Mutations in a minibinder against a Haladaptatus transcription factor

The target was a transcription factor from Haladaptatus: MSETGIDEEFAEEIATTCRTGIGDTLRSVIHFTQDGFDLLYLRSDLHGGDRELAKERKSVFVENERLGFDTHETYRRLADEGFEPAIGEYELTIRAFSDGFVSRVIVGDHGVLLTSDSLHIADFEDVAVSLRTMLTHRFGSE

The starting design was a 70-residue minibinder: SSYYNELVMHIRAGKNVYKVTVIRNKDSDDPDDLEISIEPYDPSKEIDEDDLDEVEERAREIARRGYARR

Folding the sequences together gives this model.
Amino acid sequence: MSETGIDEEFAEEIATTCRTGIGDTLRSVIHFTQDGFDLLYLRSDLHGGDRELAKERKSVFVENERLGFDTHETYRRLADEGFEPAIGEYELTIRAFSDGFVSRVIVGDHGVLLTSDSLHIADFEDVAVSLRTMLTHRFGSE
Amino acid sequence: SSYYNELVMHIRAGKNVYKVTVIRNKDSDDPDDLEISIEPYDPSKEIDEDDLDEVEERAREIARRGYARR
């Protein structure tokens, strides 16, 4: 069933972390890798609760966010080699649209993408710390 | 270690739409200490220099609202 091989218990932990930290404005949560993605949460008022339709429509967002797997590694490499001043380690990305937000974190080969009606960045910063810890612990160093 | 956040938005100024990326290093205490990158949304178009001050001002305003707690 899972495209990413994510364990059901871990998927629920991610979804719960996002729901608790973001609240009722959270629309959906996705775990993604270069090769697949899984819809972990969908707010019941969206797409009539049709998870298959929602997943199908989210593929475009996931494809766009997969670019982050390469981009953030490139910045790290350039800083390590002395070509650019260090700006720190990657933490999170938020994309603001007129009627919503697409937000994500990436740790190693794993990403978590959220969609929401509104977003307080400080709240997502707290969620990102938790997600980063969870992903690192489950999937290894980074 | 220090961390950075990436905020991406689209801003209309004049006849053009711009993709704006705002980088904030979390260790900075200065809310205006942001790196702002502006590019045309349509990659075939050139930046209209007359738009840049408005685009930057709006980007900083959006970032301030997004980083503020309720």

All structures and binding outcomes here were predicted by a computer model of the interface, and none was measured.

The first mutant carried E6S, in the binder's first strand. E6 made backbone hydrogen bonds with target L92 and I94, and it both lay against and hydrogen-bonded to target T93. Predicted binding was reduced, so the starting design remained the reference, the best design so far. The mutant could not be placed reliably on the target. Serine may have been too short to preserve the contact with T93.

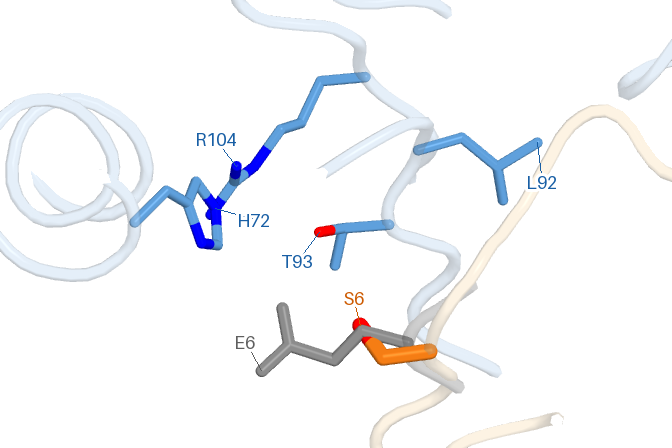
E6S overlaid on the reference pose, with the old side chain in gray, the new one in orange and target H72, L92, T93 and R104 in blue. Each close-up shows one of several predicted models, with close polar atoms joined by dashes; the discussion ignores those that don't recur across predictions.

Y4G removed a side chain from the same strand. Y4 hydrogen-bonded to target H72, rested along the target loop from I87 to Y90, and paired its backbone with target E89 and E91. The mutant was predicted to bind more weakly, and its position was uncertain. Glycine probably gave up the ring's packing while also making the strand more flexible.

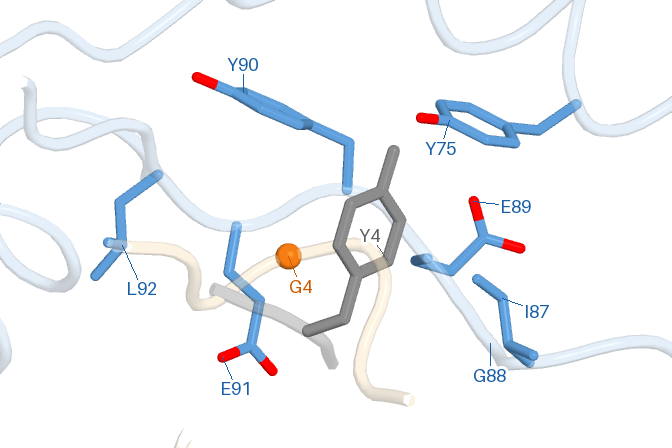
Y4G with target Y75, I87, G88, E89, Y90, E91 and L92.

I62Y and Y67F were made together in the binder's helix. I62 had no consistent contact with the target, while Y67 touched target I121. Predicted binding was improved, and this mutant became the reference. F67 reached target A96 and F101 as well as I121, whereas Y62 still made no lasting contact. Binder A68 gained a backbone hydrogen bond with target L119 and contact with H120, and binder Y3 lost contact with target R132. Removing the hydroxyl may have let the ring at 67 settle into a nonpolar patch, although neither mutation was tested alone.

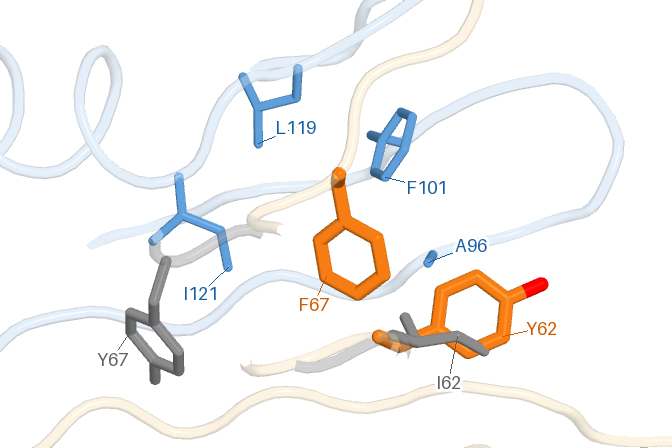
Y67F and I62Y near target A96, F101, L119 and I121, with the old binder overlaid on the new pose.

N5Y changed a first-strand residue that sat against target L92 and hydrogen-bonded to target E125. The mutation was predicted to be severely damaging and was not kept. No dependable complex emerged, so contacts could not explain the loss. The larger ring may not have fitted the way this reference sat on the target.

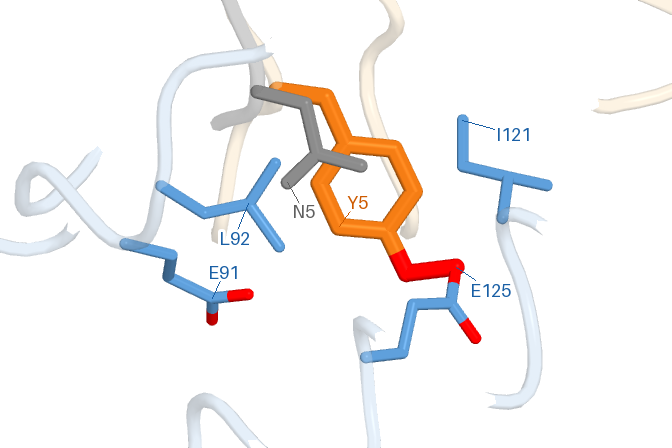
N5Y with target E91, L92, I121 and E125.

K26F replaced a binder loop lysine that touched target E91 and E125 and formed a salt bridge with E91. Predicted binding was greatly reduced, and the model found no convincing placement. A likely reason was that a positive charge suited these two carboxylates, whereas phenylalanine could shield them from water without offering a polar partner.

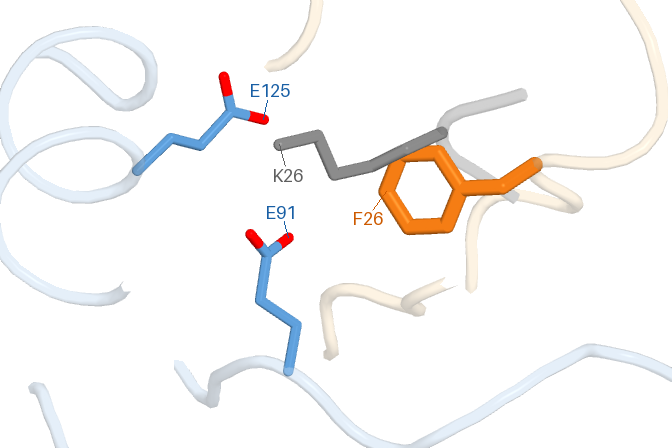
K26F overlaid on the reference pose beside target E91 and E125.

The next mutant combined S2H, Y4T and L7Y. Binder S2 paired its backbone with target E89, Y4 covered target I87 to Y90 and bonded to the backbone of E89 and E91, and L7 touched target I94 and I121. It was predicted to bind far more weakly, with no reliable bound structure. Threonine may have covered too little of the loop, or the tyrosine hydroxyl may have been ill suited to two isoleucines, but the three effects could not be separated.

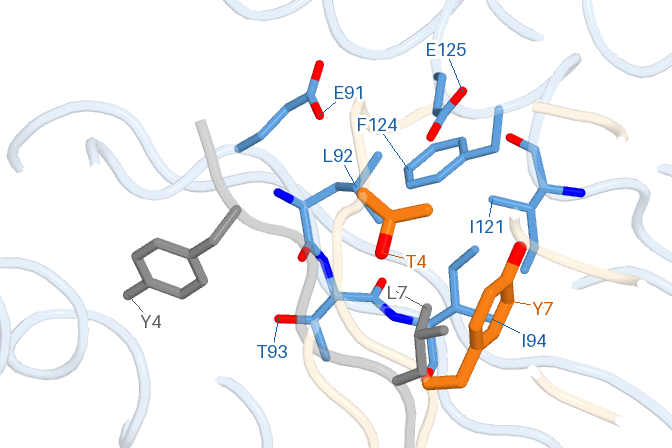
Y4T and L7Y overlaid on the reference pose, with target E91, L92, T93, I94, I121, F124 and E125.

G66F added a side chain to the binder's helix, where glycine made a backbone hydrogen bond with target I121. The mutation was predicted to be advantageous and was carried forward. In place of that bond, F66 nestled against target I94, F101 and I121. Nearby contacts shifted: binder Y62 now met target A96, F67 gave up target A96 and F101, and L7 gave up target I121. The new ring probably filled the hydrophobic patch better than its neighbors had.

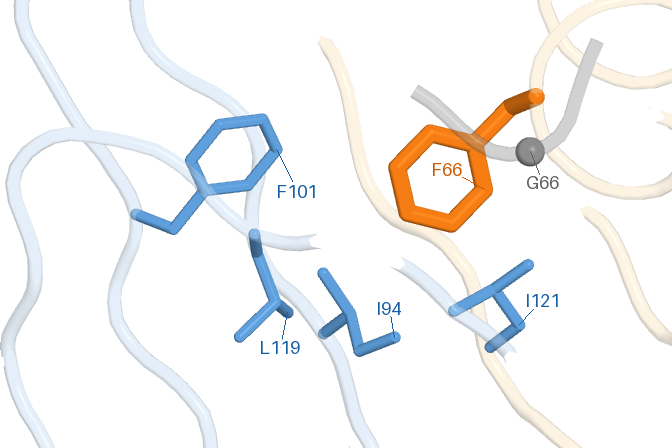
G66F with target I94, F101, L119 and I121.

N5Y was then made on the reference containing F66, in which N5 still touched target L92 and hydrogen-bonded to E125. Predicted binding was improved, and the mutant became the reference. Y5 lay against target E91, L92 and E125 and kept a hydrogen bond to E125. Binder E6 gained a salt bridge with target R104, while binder R24 and K26 lost theirs with target E125. Only G66F distinguished this mutant from the earlier N5Y mutant, so the effect of tyrosine depended on position 66. F66 may have adjusted or steadied the binder's seating enough to accommodate the ring.

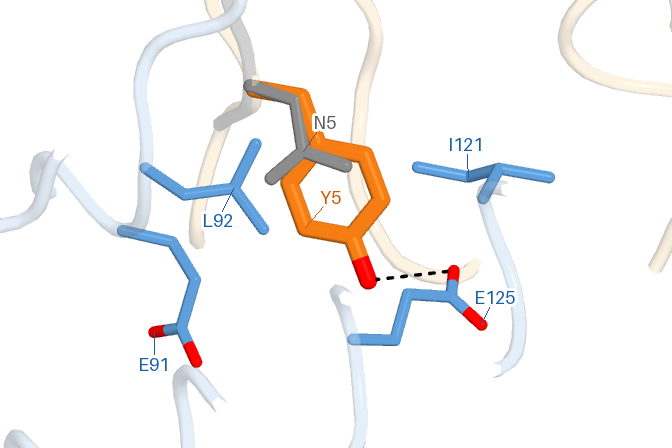
N5Y with target E91, L92, I121 and E125 drawn around it.

H10Y and I36V came together. H10, in the binder's first strand, leaned on target F97, and I36, in its third strand, had no regular target contact. Predicted binding was essentially unchanged, and the reference was retained. Y10 also met F97, and V36 stayed out of the interface, suggesting that either ring could serve at position 10.

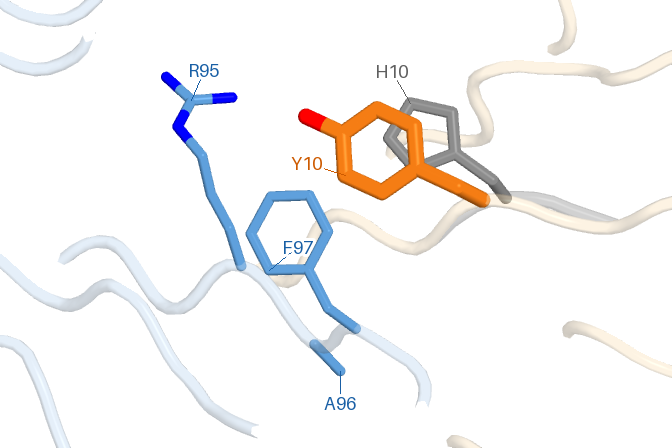
H10Y with target R95, A96 and F97.

Another mutant carried L7F, E35L and I47V. Binder L7 touched target I94, while E35 in the third strand and I47 in a loop made no persistent contact. It was predicted to bind more tightly, and all three mutations entered the reference. F7 spanned target I94 and A96, L35 only grazed target I87, and V47 remained uninvolved. Broader nonpolar packing by F7 was a plausible cause, though this mutant did not isolate it.

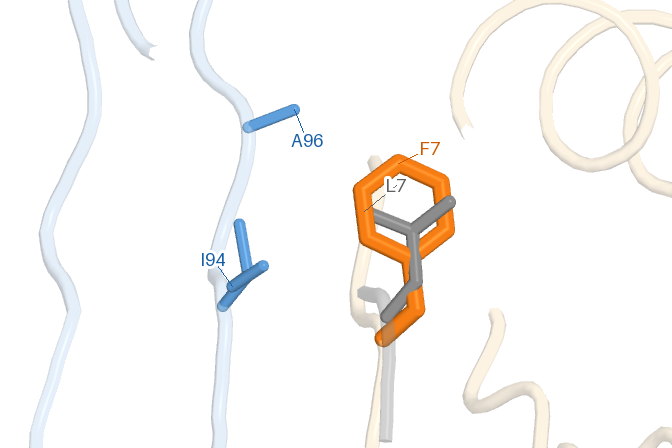
L7F with target I94 and A96.

Y3Q altered the beginning of the binder's first strand, where Y3 rested against target E89. Predicted binding was sharply reduced. Q3 instead touched and hydrogen-bonded to target E91, and binder I23 lost contact with target I87. The new hydrogen bond apparently could not replace a ring that may have helped to seat this end of the binder on the target loop.

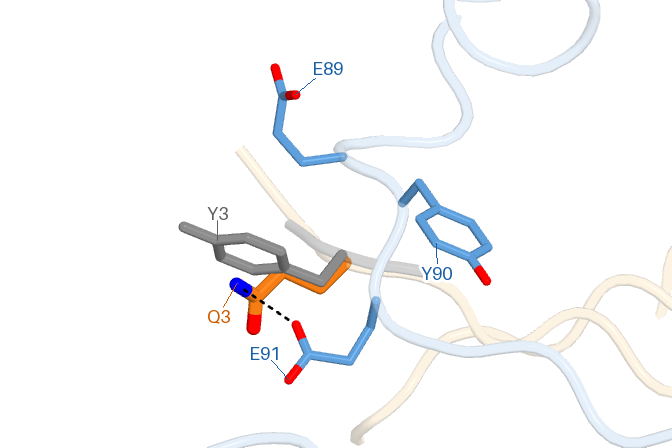
Y3Q with target E89, Y90 and E91.

S1W changed the binder's N-terminal residue, which only brushed target E89. The mutation was predicted to be damaging. W1 made contact with target I87, and binder L35 gained contact with target P85. These additions did not explain the result, but they showed that more contacts need not mean tighter predicted binding.

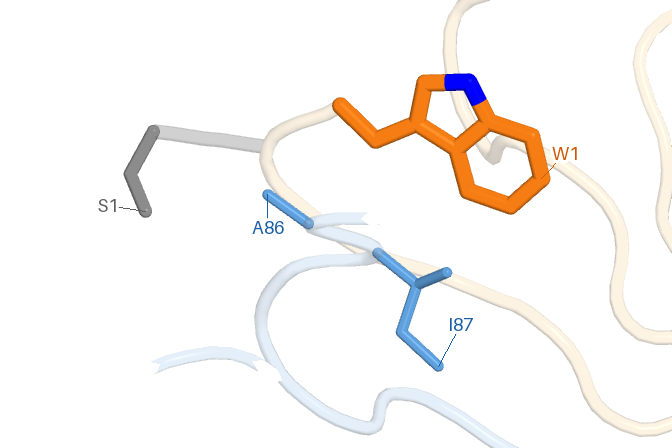
S1W near target A86 and I87, with the old binder overlaid on the new pose.

Y5N and Y41A were made together. Binder Y5 touched target E91, L92 and E125 and hydrogen-bonded to E125, while Y41, in a binder loop, had no stable target contact. The mutant was predicted to bind more weakly. N5 kept L92 and the hydrogen bond but lost the packing against E91 and E125, and binder H10 lost target F97. This was consistent with a benefit from tyrosine at 5 once F66 was present, although Y41A might also have disturbed the binder's fold.

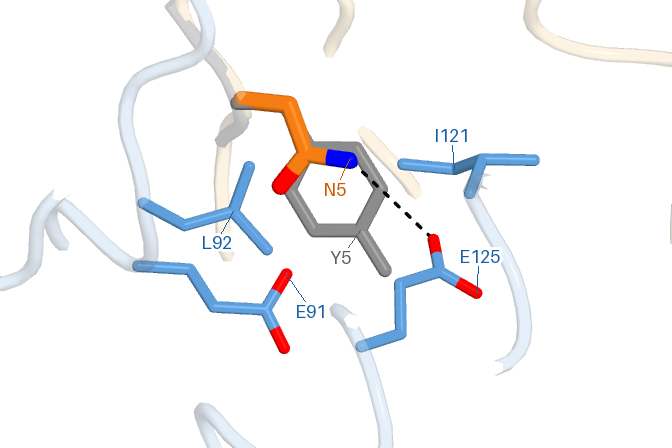
Y5N with target E91, L92, I121 and E125.

S2N, H10Y and A13V formed the next mutant. Binder S2 made a backbone hydrogen bond with target E89, H10 touched target F97, and A13 had no sustained contact. Predicted binding was reduced. N2 kept the backbone bond and added contact with target G88, Y10 still met F97, and V13 found no steady partner, so the contacts offered no clear cause. Because H10Y had been predicted to be tolerated in an earlier mutant, S2N or A13V seemed the likelier source.

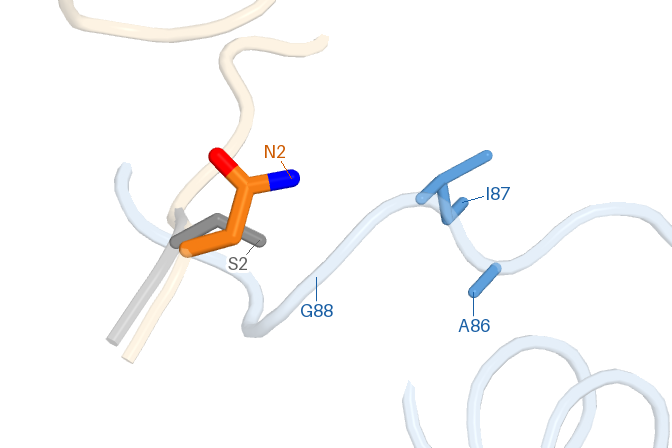
S2N with target A86, I87 and G88.

F7V put a smaller side chain where binder F7 lay across target I94 and A96. This mutant was predicted to bind much more weakly. V7 scarcely reached I94, binder E6 lost its salt bridge with target R104, and binder Y5 picked up target I121. Valine favors strands, but it was probably too short to fill this site.

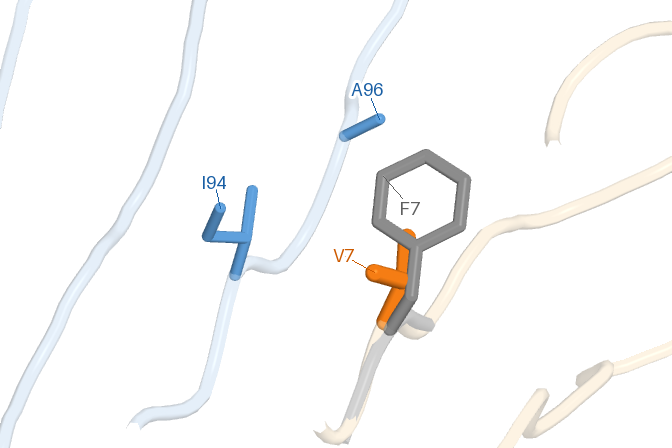
F7V with target I94 and A96.

F7W put a larger ring in place of the same phenylalanine, with its contacts to target I94 and A96. The mutation was predicted to be strongly damaging, and the reference stood. The model could not settle on a bound arrangement. Taken with the valine result, this suggested a site of limited size that phenylalanine filled and tryptophan crowded.

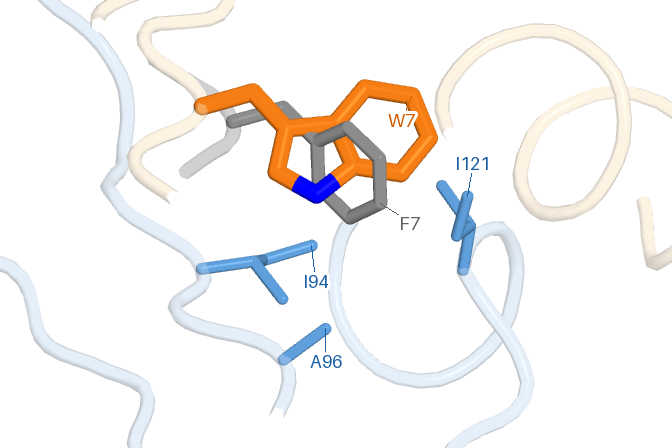
F7W with target I94, A96 and I121.

The best design overall carried N5Y, L7F, E35L, I47V, I62Y, G66F and Y67F. It was predicted to bind far more tightly than the starting design, and its interface was modelled with confidence.

Its sequence was: SSYYYEFVMHIRAGKNVYKVTVIRNKDSDDPDDLLISIEPYDPSKEVDEDDLDEVEERAREYARRFFARR

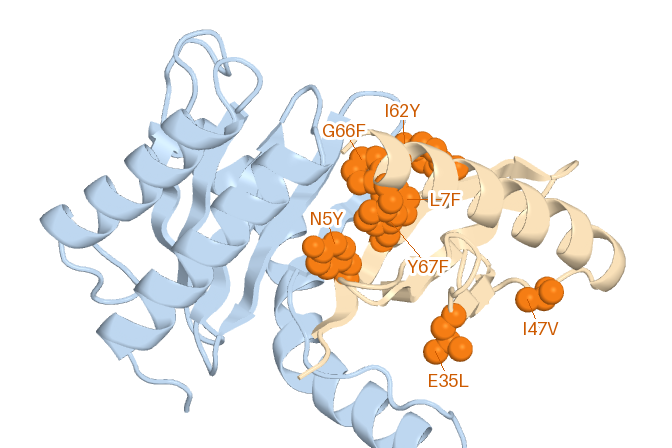
The whole final complex, with the target in pale blue, the binder in pale orange and the side chains that differ from the start as orange spheres.

The predictions favored a binder strand paired with the target's backbone from E89 to A96, through binder positions 2, 4, 6 and 8. Along it, they favored tyrosines at 3 and 4 against the target loop from I87 to Y90, glutamate at 6 beside target T93 and R104, and phenylalanine at 7 over target I94 and A96. Histidine or tyrosine at 10 could meet target F97, and lysine at 26 complemented target E91. In the helix, they favored phenylalanine at 66 against target I94, F101 and I121, accompanied by the jointly introduced Y62 and F67. Tyrosine at 5, against target E91, L92 and E125, was favored only with F66 in place.

The predictions argued against removing the rings at binder positions 3 and 4, shortening E6 to serine, exchanging the charge at 26 for a nonpolar ring, placing tryptophan at 1, or using a side chain as small as valine or as large as tryptophan at 7.